The target is the SSCRP protein from Sordariomycetes.

Target sequence: MHFTSSIAQAILCLSVTVNASIAIGNQIREGKSHFNVAWVEGVSPCQGDVEIALESSKLCNQNFQLNGESYYLVGCTDPNTGYAQKPQRLRRVKDNSLYGTCAPVSKKTINCKGSTHDVVKRYICG

Starting minibinder sequence: QTLFEAFMDMFDDEDGRIDFQAGQQFLQQLQQLLQQQQQQQQQGQQGLSAEEREDLEEIAEAIRIRMKLGDLSEEERRMLMEMYREIERILA

Here is the predicted structure of the unmutated complex.
């Protein structure tokens, strides 16, 4: 069991980010999806998420502001709805530089007590 | 279809889990790319376009991101690790 404990500590250390990743997902309000949202990975989205677009709208090429900087996603595939959009890259609006690449993640619902919505995590960028 | 698009297509649209059949097809595509690169280098030609190199670097980064999250099954981890190793060989 000692070897297993050491592996678990190493995994936790590797999950500590040097640069903030930006999480992408969607809101669920009263059991229904509403907005596609972004937030800083490691910070609760329950009050810290920002709206990108309505779930029925295109996720890519929509400017959103997070921590005082504006970003947009690119490379969404068809169909352009919900979690099927599969954004590829996150870019900065000011100079169109690459902030980071996106990867899909296992769906996880974040329950937000005392908030107007829960959040479902779909992607990580950066 | 780009290499990055092919990589992204292996993830299920509904739950984000890796579709094993699609993952094996992408691995085969990487293996074929490695063989083509080795043949072109033997003939003194460039092996990768700039776009292919950029996509492979971005795919490698996406794999590292998924490994850090710790949400992969053992099978998914092994498949992504194999893809990562193939990409390293191609970029070497």

Every structure and outcome here comes from computational prediction, and none has been confirmed by experiment.

## Design 1: I65V

Scoring of I65V against the target places it below the running best, which is the starting design. The binder's Ile65, in helix 3, rests against target Ile124 and Gly126. With valine, the model cannot place the binder reliably. The shorter side chain may not reach far enough to cover this patch.

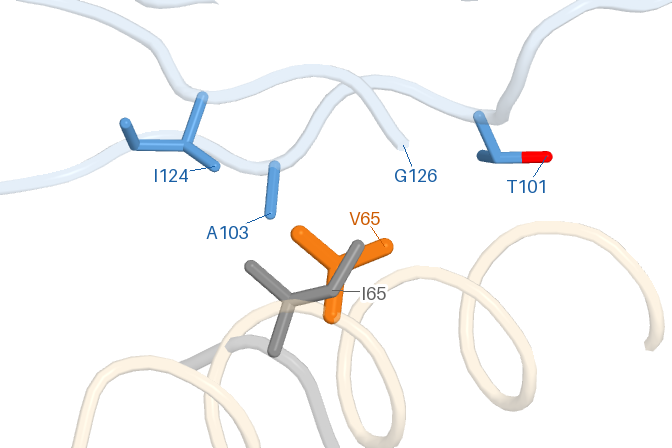
I65V near target Ile124 and Gly126, with the old side chain gray, the new one orange and target residues blue. In every panel, a dashed line is a polar contact in that particular model; only those that persist from model to model count as bonds in the text.

## Design 2: E58V

When it comes to E58V, predicted binding stays about where it was. The binder's Glu58, in helix 3, lies against target Arg89 and Thr101 and forms a salt bridge with the arginine. Valine only grazes this area, which suggests that the salt bridge is dispensable. The mutation is not kept.

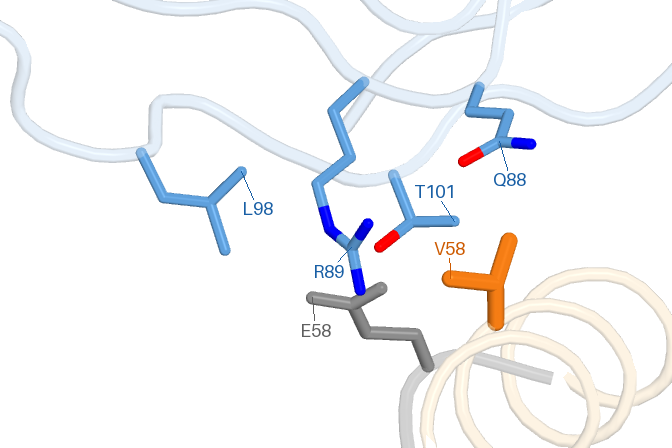
E58V with target Gln88, Arg89 and Thr101.

## Design 3: D15L

The D15L mutant looks like a step backward in the prediction. The binder's loop residue Asp15 makes a backbone-to-backbone hydrogen bond with target Lys107. Leucine could make the same bond, yet the complex becomes uncertain. The contacts do not explain the loss, though aspartate may help shape the loop.

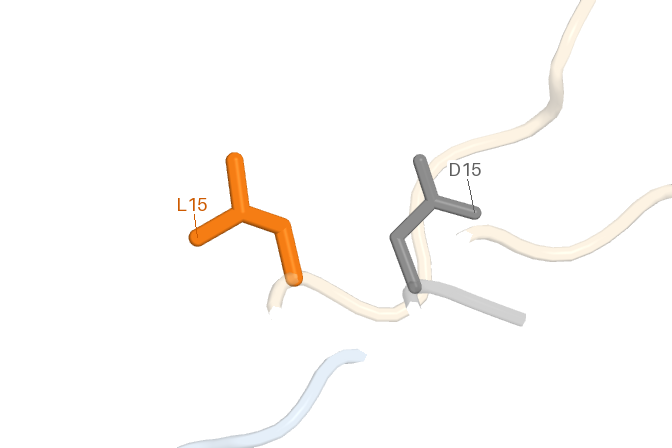
D15L, with no target residue close enough to be drawn.

## Design 4: I65Y

I65Y is expected to weaken binding. A large ring with a polar tip replaces the binder isoleucine that meets target Ile124 and Gly126, and no dependable binding mode emerges. Since valine also loses ground, the site seems selective about size and shape.

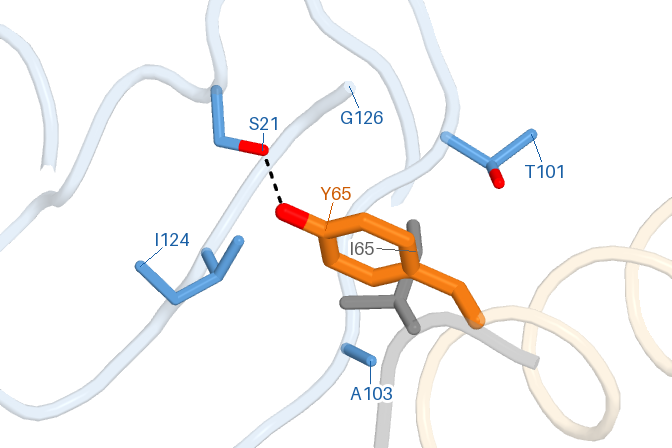
I65Y with target Ala103, Ile124 and Gly126.

## Design 5: D71G

The prediction places D71G below the running best. The binder's Asp71, in a loop after helix 3, only brushes target Val105 and Ser106, but with glycine the docking becomes doubtful. Such light contact cannot account for the result. Added loop flexibility is one possible cause.

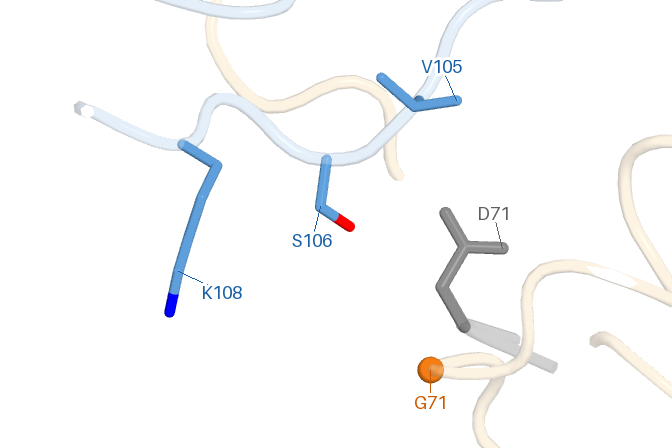
D71G with target Val105 and Ser106.

## Design 6: F11D

With F11D, predicted binding gets worse. The binder's loop residue Phe11 sits against target Pro104, a pairing common between aromatic rings and proline. The aspartate mutant has no reliable placement, probably because a small, charged group cannot replace that broad nonpolar face.

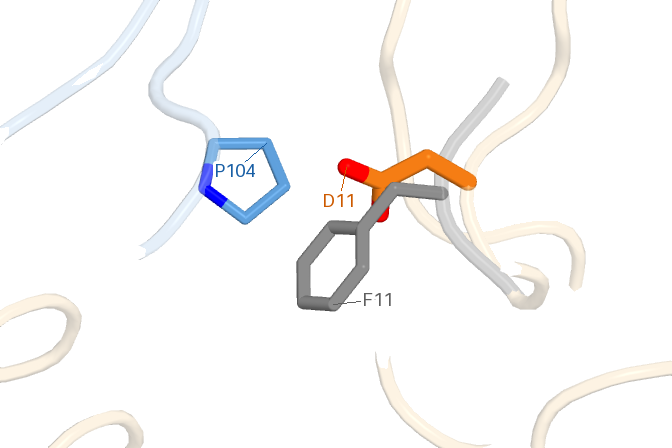
F11D beside target Pro104, with the variant laid onto the earlier design's pose.

## Design 7: R66Y

The R66Y mutant looks like a setback in the model. From helix 3, the binder's Arg66 runs along target Ala103, Pro104 and Val105 and hydrogen-bonds to the Pro104 backbone. Tyrosine leaves the complex poorly defined. Its rigid ring presumably cannot imitate a flexible chain tipped with hydrogen-bond donors.

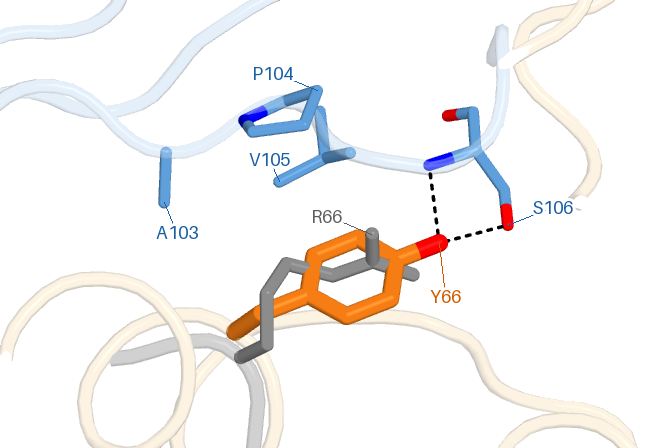
R66Y with target Ala103, Pro104, Val105 and Ser106.

## Design 8: I65L

I65L is expected to improve binding greatly. The binder's Leu65 keeps the contacts with target Ile124 and Gly126 and adds Cys125. Elsewhere, binder Phe4 gains target Thr101, while binder Arg66 loses target Ala103.

Leucine is the same size as isoleucine but branches farther from the backbone. That shape probably fits the patch better, and it also tends to suit helices. This design becomes the running best.

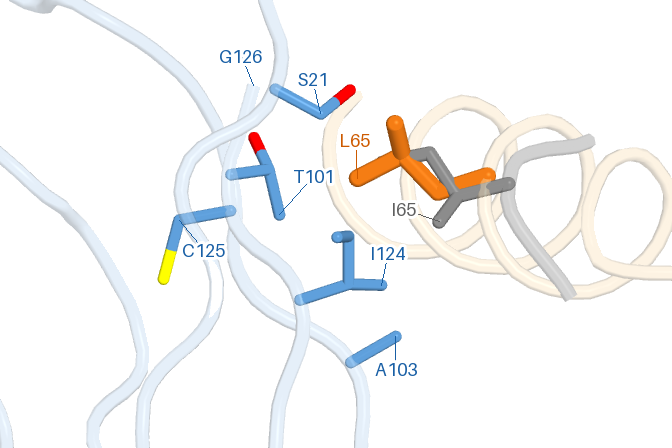
I65L with target Ile124, Cys125 and Gly126.

## Design 9: D13R

Scoring puts D13R far below the running best. The binder's loop residue Asp13 forms a salt bridge with target Lys86. With arginine, the model finds no convincing arrangement of the two proteins. The likely reason is that two positive charges now stand where opposite charges attracted.

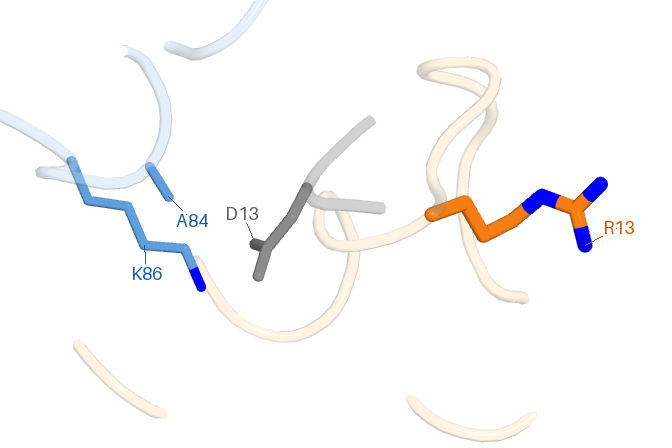
D13R near target Ala84 and Lys86, with the variant laid onto the earlier design's pose.

## Design 10: L65G

As for L65G, predicted binding gets much worse. The binder's Leu65 covers target Ile124, Cys125 and Gly126, whereas glycine makes only faint contact with Gly126. A new contact between binder Leu69 and target Glu41 does not compensate. Glycine removes nonpolar surface and may loosen helix 3, consistent with a need for a medium-sized aliphatic side chain.

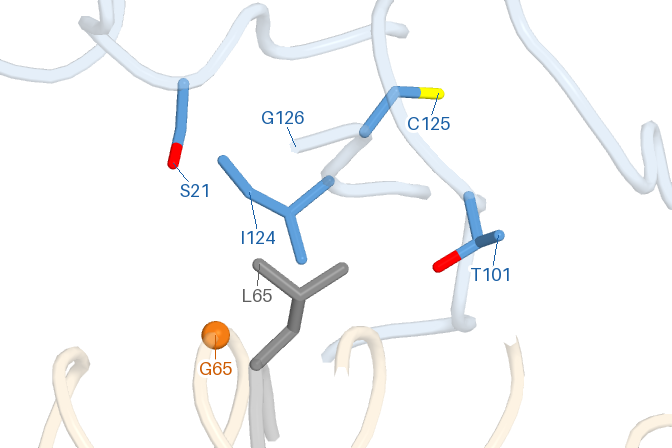
L65G with target Ile124, Cys125 and Gly126.

## Design 11: G16N+Q41R+E58Q

The G16N+Q41R+E58Q mutant looks like a large improvement in the prediction. In the binder's loop, Gly16 is only loosely in touch with target Val105 and Ser106. Asn16 settles against target Pro104 and Val105 and hydrogen-bonds to the backbones of Val105 and Arg122, a task well suited to an amide.

In helix 3, binder Gln58 gives up the salt bridge to target Arg89 but stays against it, and adds packing and a hydrogen bond with target Thr101. Binder Asp55 now pairs with Arg89, as it does in the starting design. Binder Asp13 also gains target Ala84, and binder Leu65 gains target Ala103. Binder position 41, in helix 2, has no consistent target contact as either glutamine or arginine.

The new hydrogen bonds are a plausible explanation, but no single mutation can take the credit. All three carry forward in the new running best.

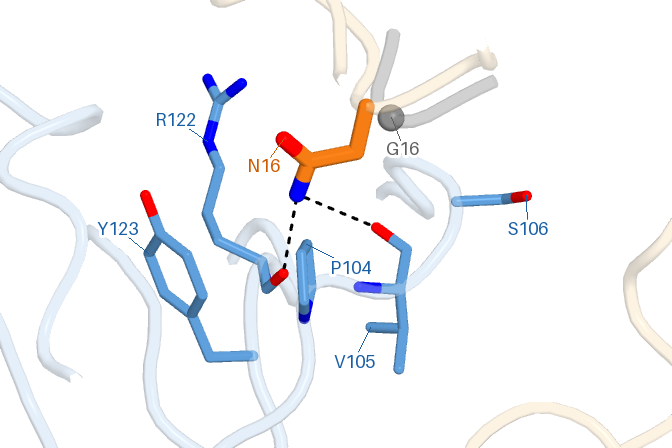
G16N with target Pro104, Val105 and Arg122.

## Design 12: E14K

E14K is expected to weaken binding sharply. The binder's loop residue Glu14 makes a hydrogen bond to target Tyr83, a salt bridge with Lys107 and a backbone hydrogen bond to Arg122. Lysine retains only a glancing contact with Lys107, and binder Gln58 loses its hydrogen bond to target Thr101. This positively charged part of the target appears to favor an acidic partner.

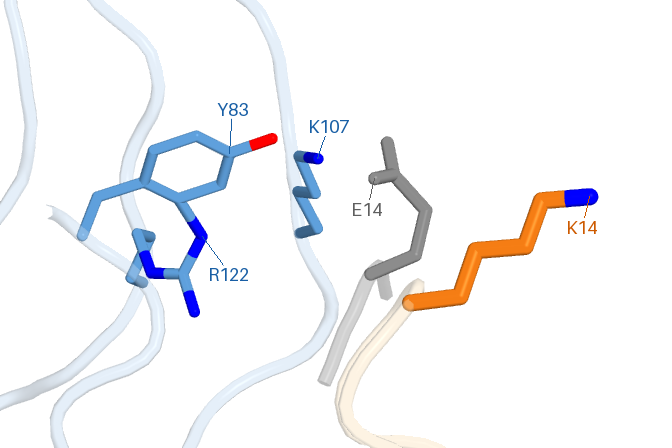
E14K with target Tyr83, Lys107 and Arg122.

## Design 13: M8L

The prediction places M8L roughly level with the running best. The binder's Met8, in helix 1, leans on target Lys86 and Pro104. Leucine keeps both and adds target Thr77 and Gln88, while binder Glu5 loses Thr77. Either nonpolar side chain seems adequate, and extra contacts need not mean a better design. Methionine stays.

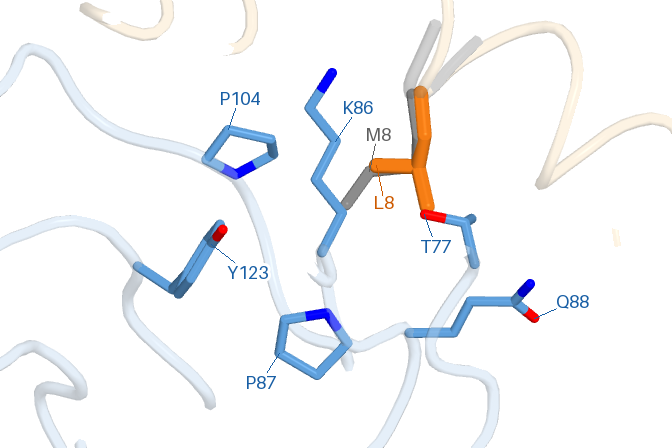
M8L with target Thr77, Lys86, Gln88 and Pro104.

## Design 14: F11L

With F11L, predicted binding gets far worse. Leucine replaces the binder ring that lies on target Pro104, and the binder's position can no longer be modelled with confidence. Both aspartate and leucine fall short, so nonpolar character alone seems insufficient. The flat aromatic face is probably what matters.

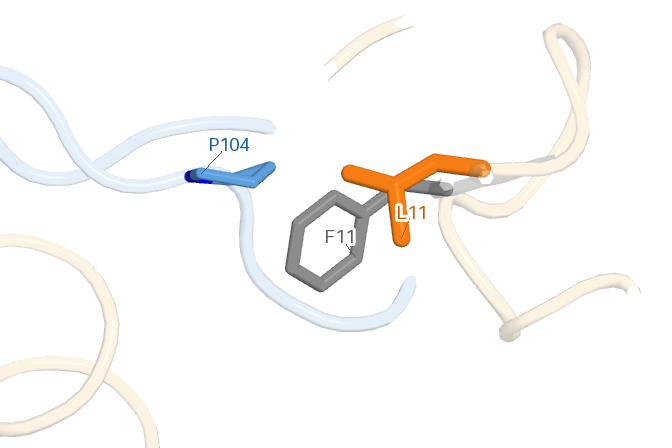
F11L beside target Pro104.

## Design 15: E5Y

The E5Y mutant looks like a large step backward in the model. At this helix 1 position of the binder, glutamate and tyrosine both touch target Thr77, so the contacts leave the drop unexplained. Lost negative charge or added bulk could be responsible.

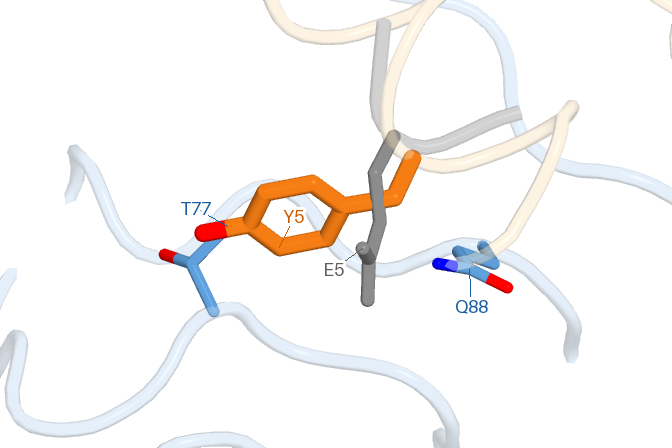
E5Y with target Thr77 and Gln88.

## Design 16: N16D

N16D is expected to weaken binding severely. The binder's Asn16 hydrogen-bonds to the backbones of target Val105 and Arg122, but the aspartate mutant yields no trustworthy complex. Aspartate has nearly the same shape, yet it is charged and lacks the amide's hydrogen-bond donor. It may therefore be repelled by backbone carbonyls that asparagine can satisfy.

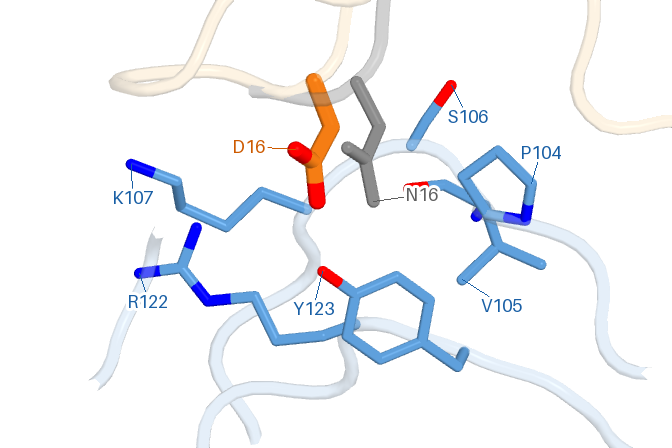
N16D with target Pro104, Val105 and Arg122.

## Design 17: L69Y

Scoring of L69Y against the target places it above the running best. The binder's Leu69, in helix 3, contacts target Val105 and Ile124. Tyrosine gives up Val105, keeps Ile124 and extends to Ser21 and Glu41, forming a hydrogen bond with Ser21. A long ring ending in a hydroxyl seems well matched to a site where nonpolar surface borders polar residues. The mutation is kept.

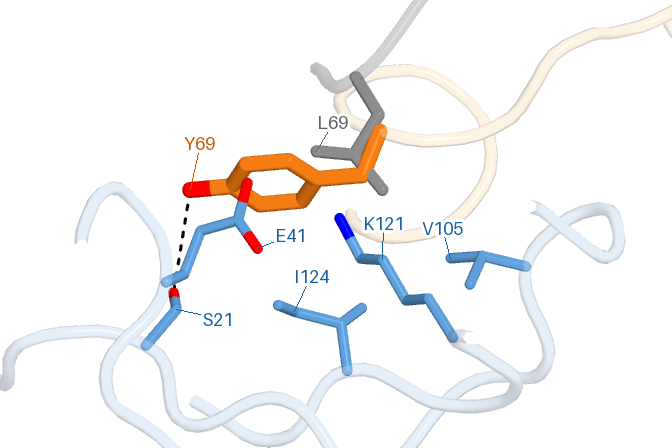
L69Y with target Ser21, Glu41, Val105 and Ile124.

## What this target wants from a binder

The best design overall is design 17, which carries G16N+Q41R+E58Q+I65L+L69Y. It has a confidently modelled interface and is predicted to bind far better than the starting design.

Final sequence: QTLFEAFMDMFDDEDNRIDFQAGQQFLQQLQQLLQQQQQQRQQGQQGLSAEEREDLEQIAEAIRLRMKYGDLSEEERRMLMEMYREIERILA

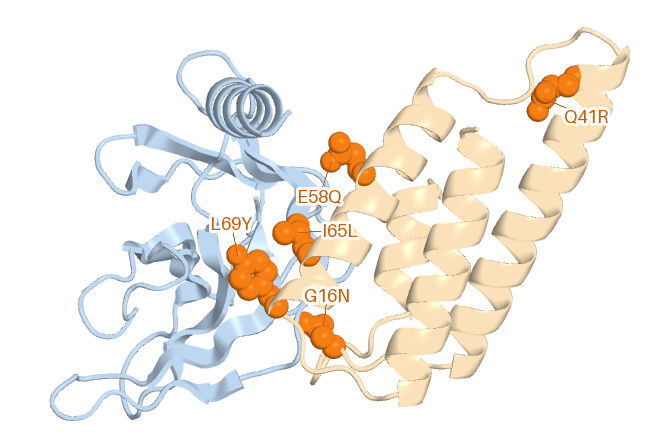
The whole final complex, with the target pale blue, the binder pale orange and side chains that differ from the start as orange spheres.

The predictions favor an interface carried by helix 3 and the loop after helix 1. On helix 3, they favor leucine at binder position 65 against target Ala103, Ile124 and Gly126, arginine at 66 to bond with the target's Pro104 backbone, and tyrosine at 69 to link target Ile124 and Ser21. In the loop, they favor an aromatic ring at 11 on target Pro104, acids at 13 and 14 facing target Lys86 and Lys107, and a neutral amide at 16 to meet the target's backbone.

Binder position 8 accepts methionine or leucine. Position 58 tolerates losing its charge, although the separate value of Gln58, like that of Arg41, is unknown.

The predictions argue against positive charge at binder positions 13 and 14, aspartate at 16, loss of the ring at 11, tyrosine at 66, and smaller or aromatic side chains at 65. They also favor keeping the binder's Glu5, Asp15 and Asp71, for reasons the contacts do not reveal.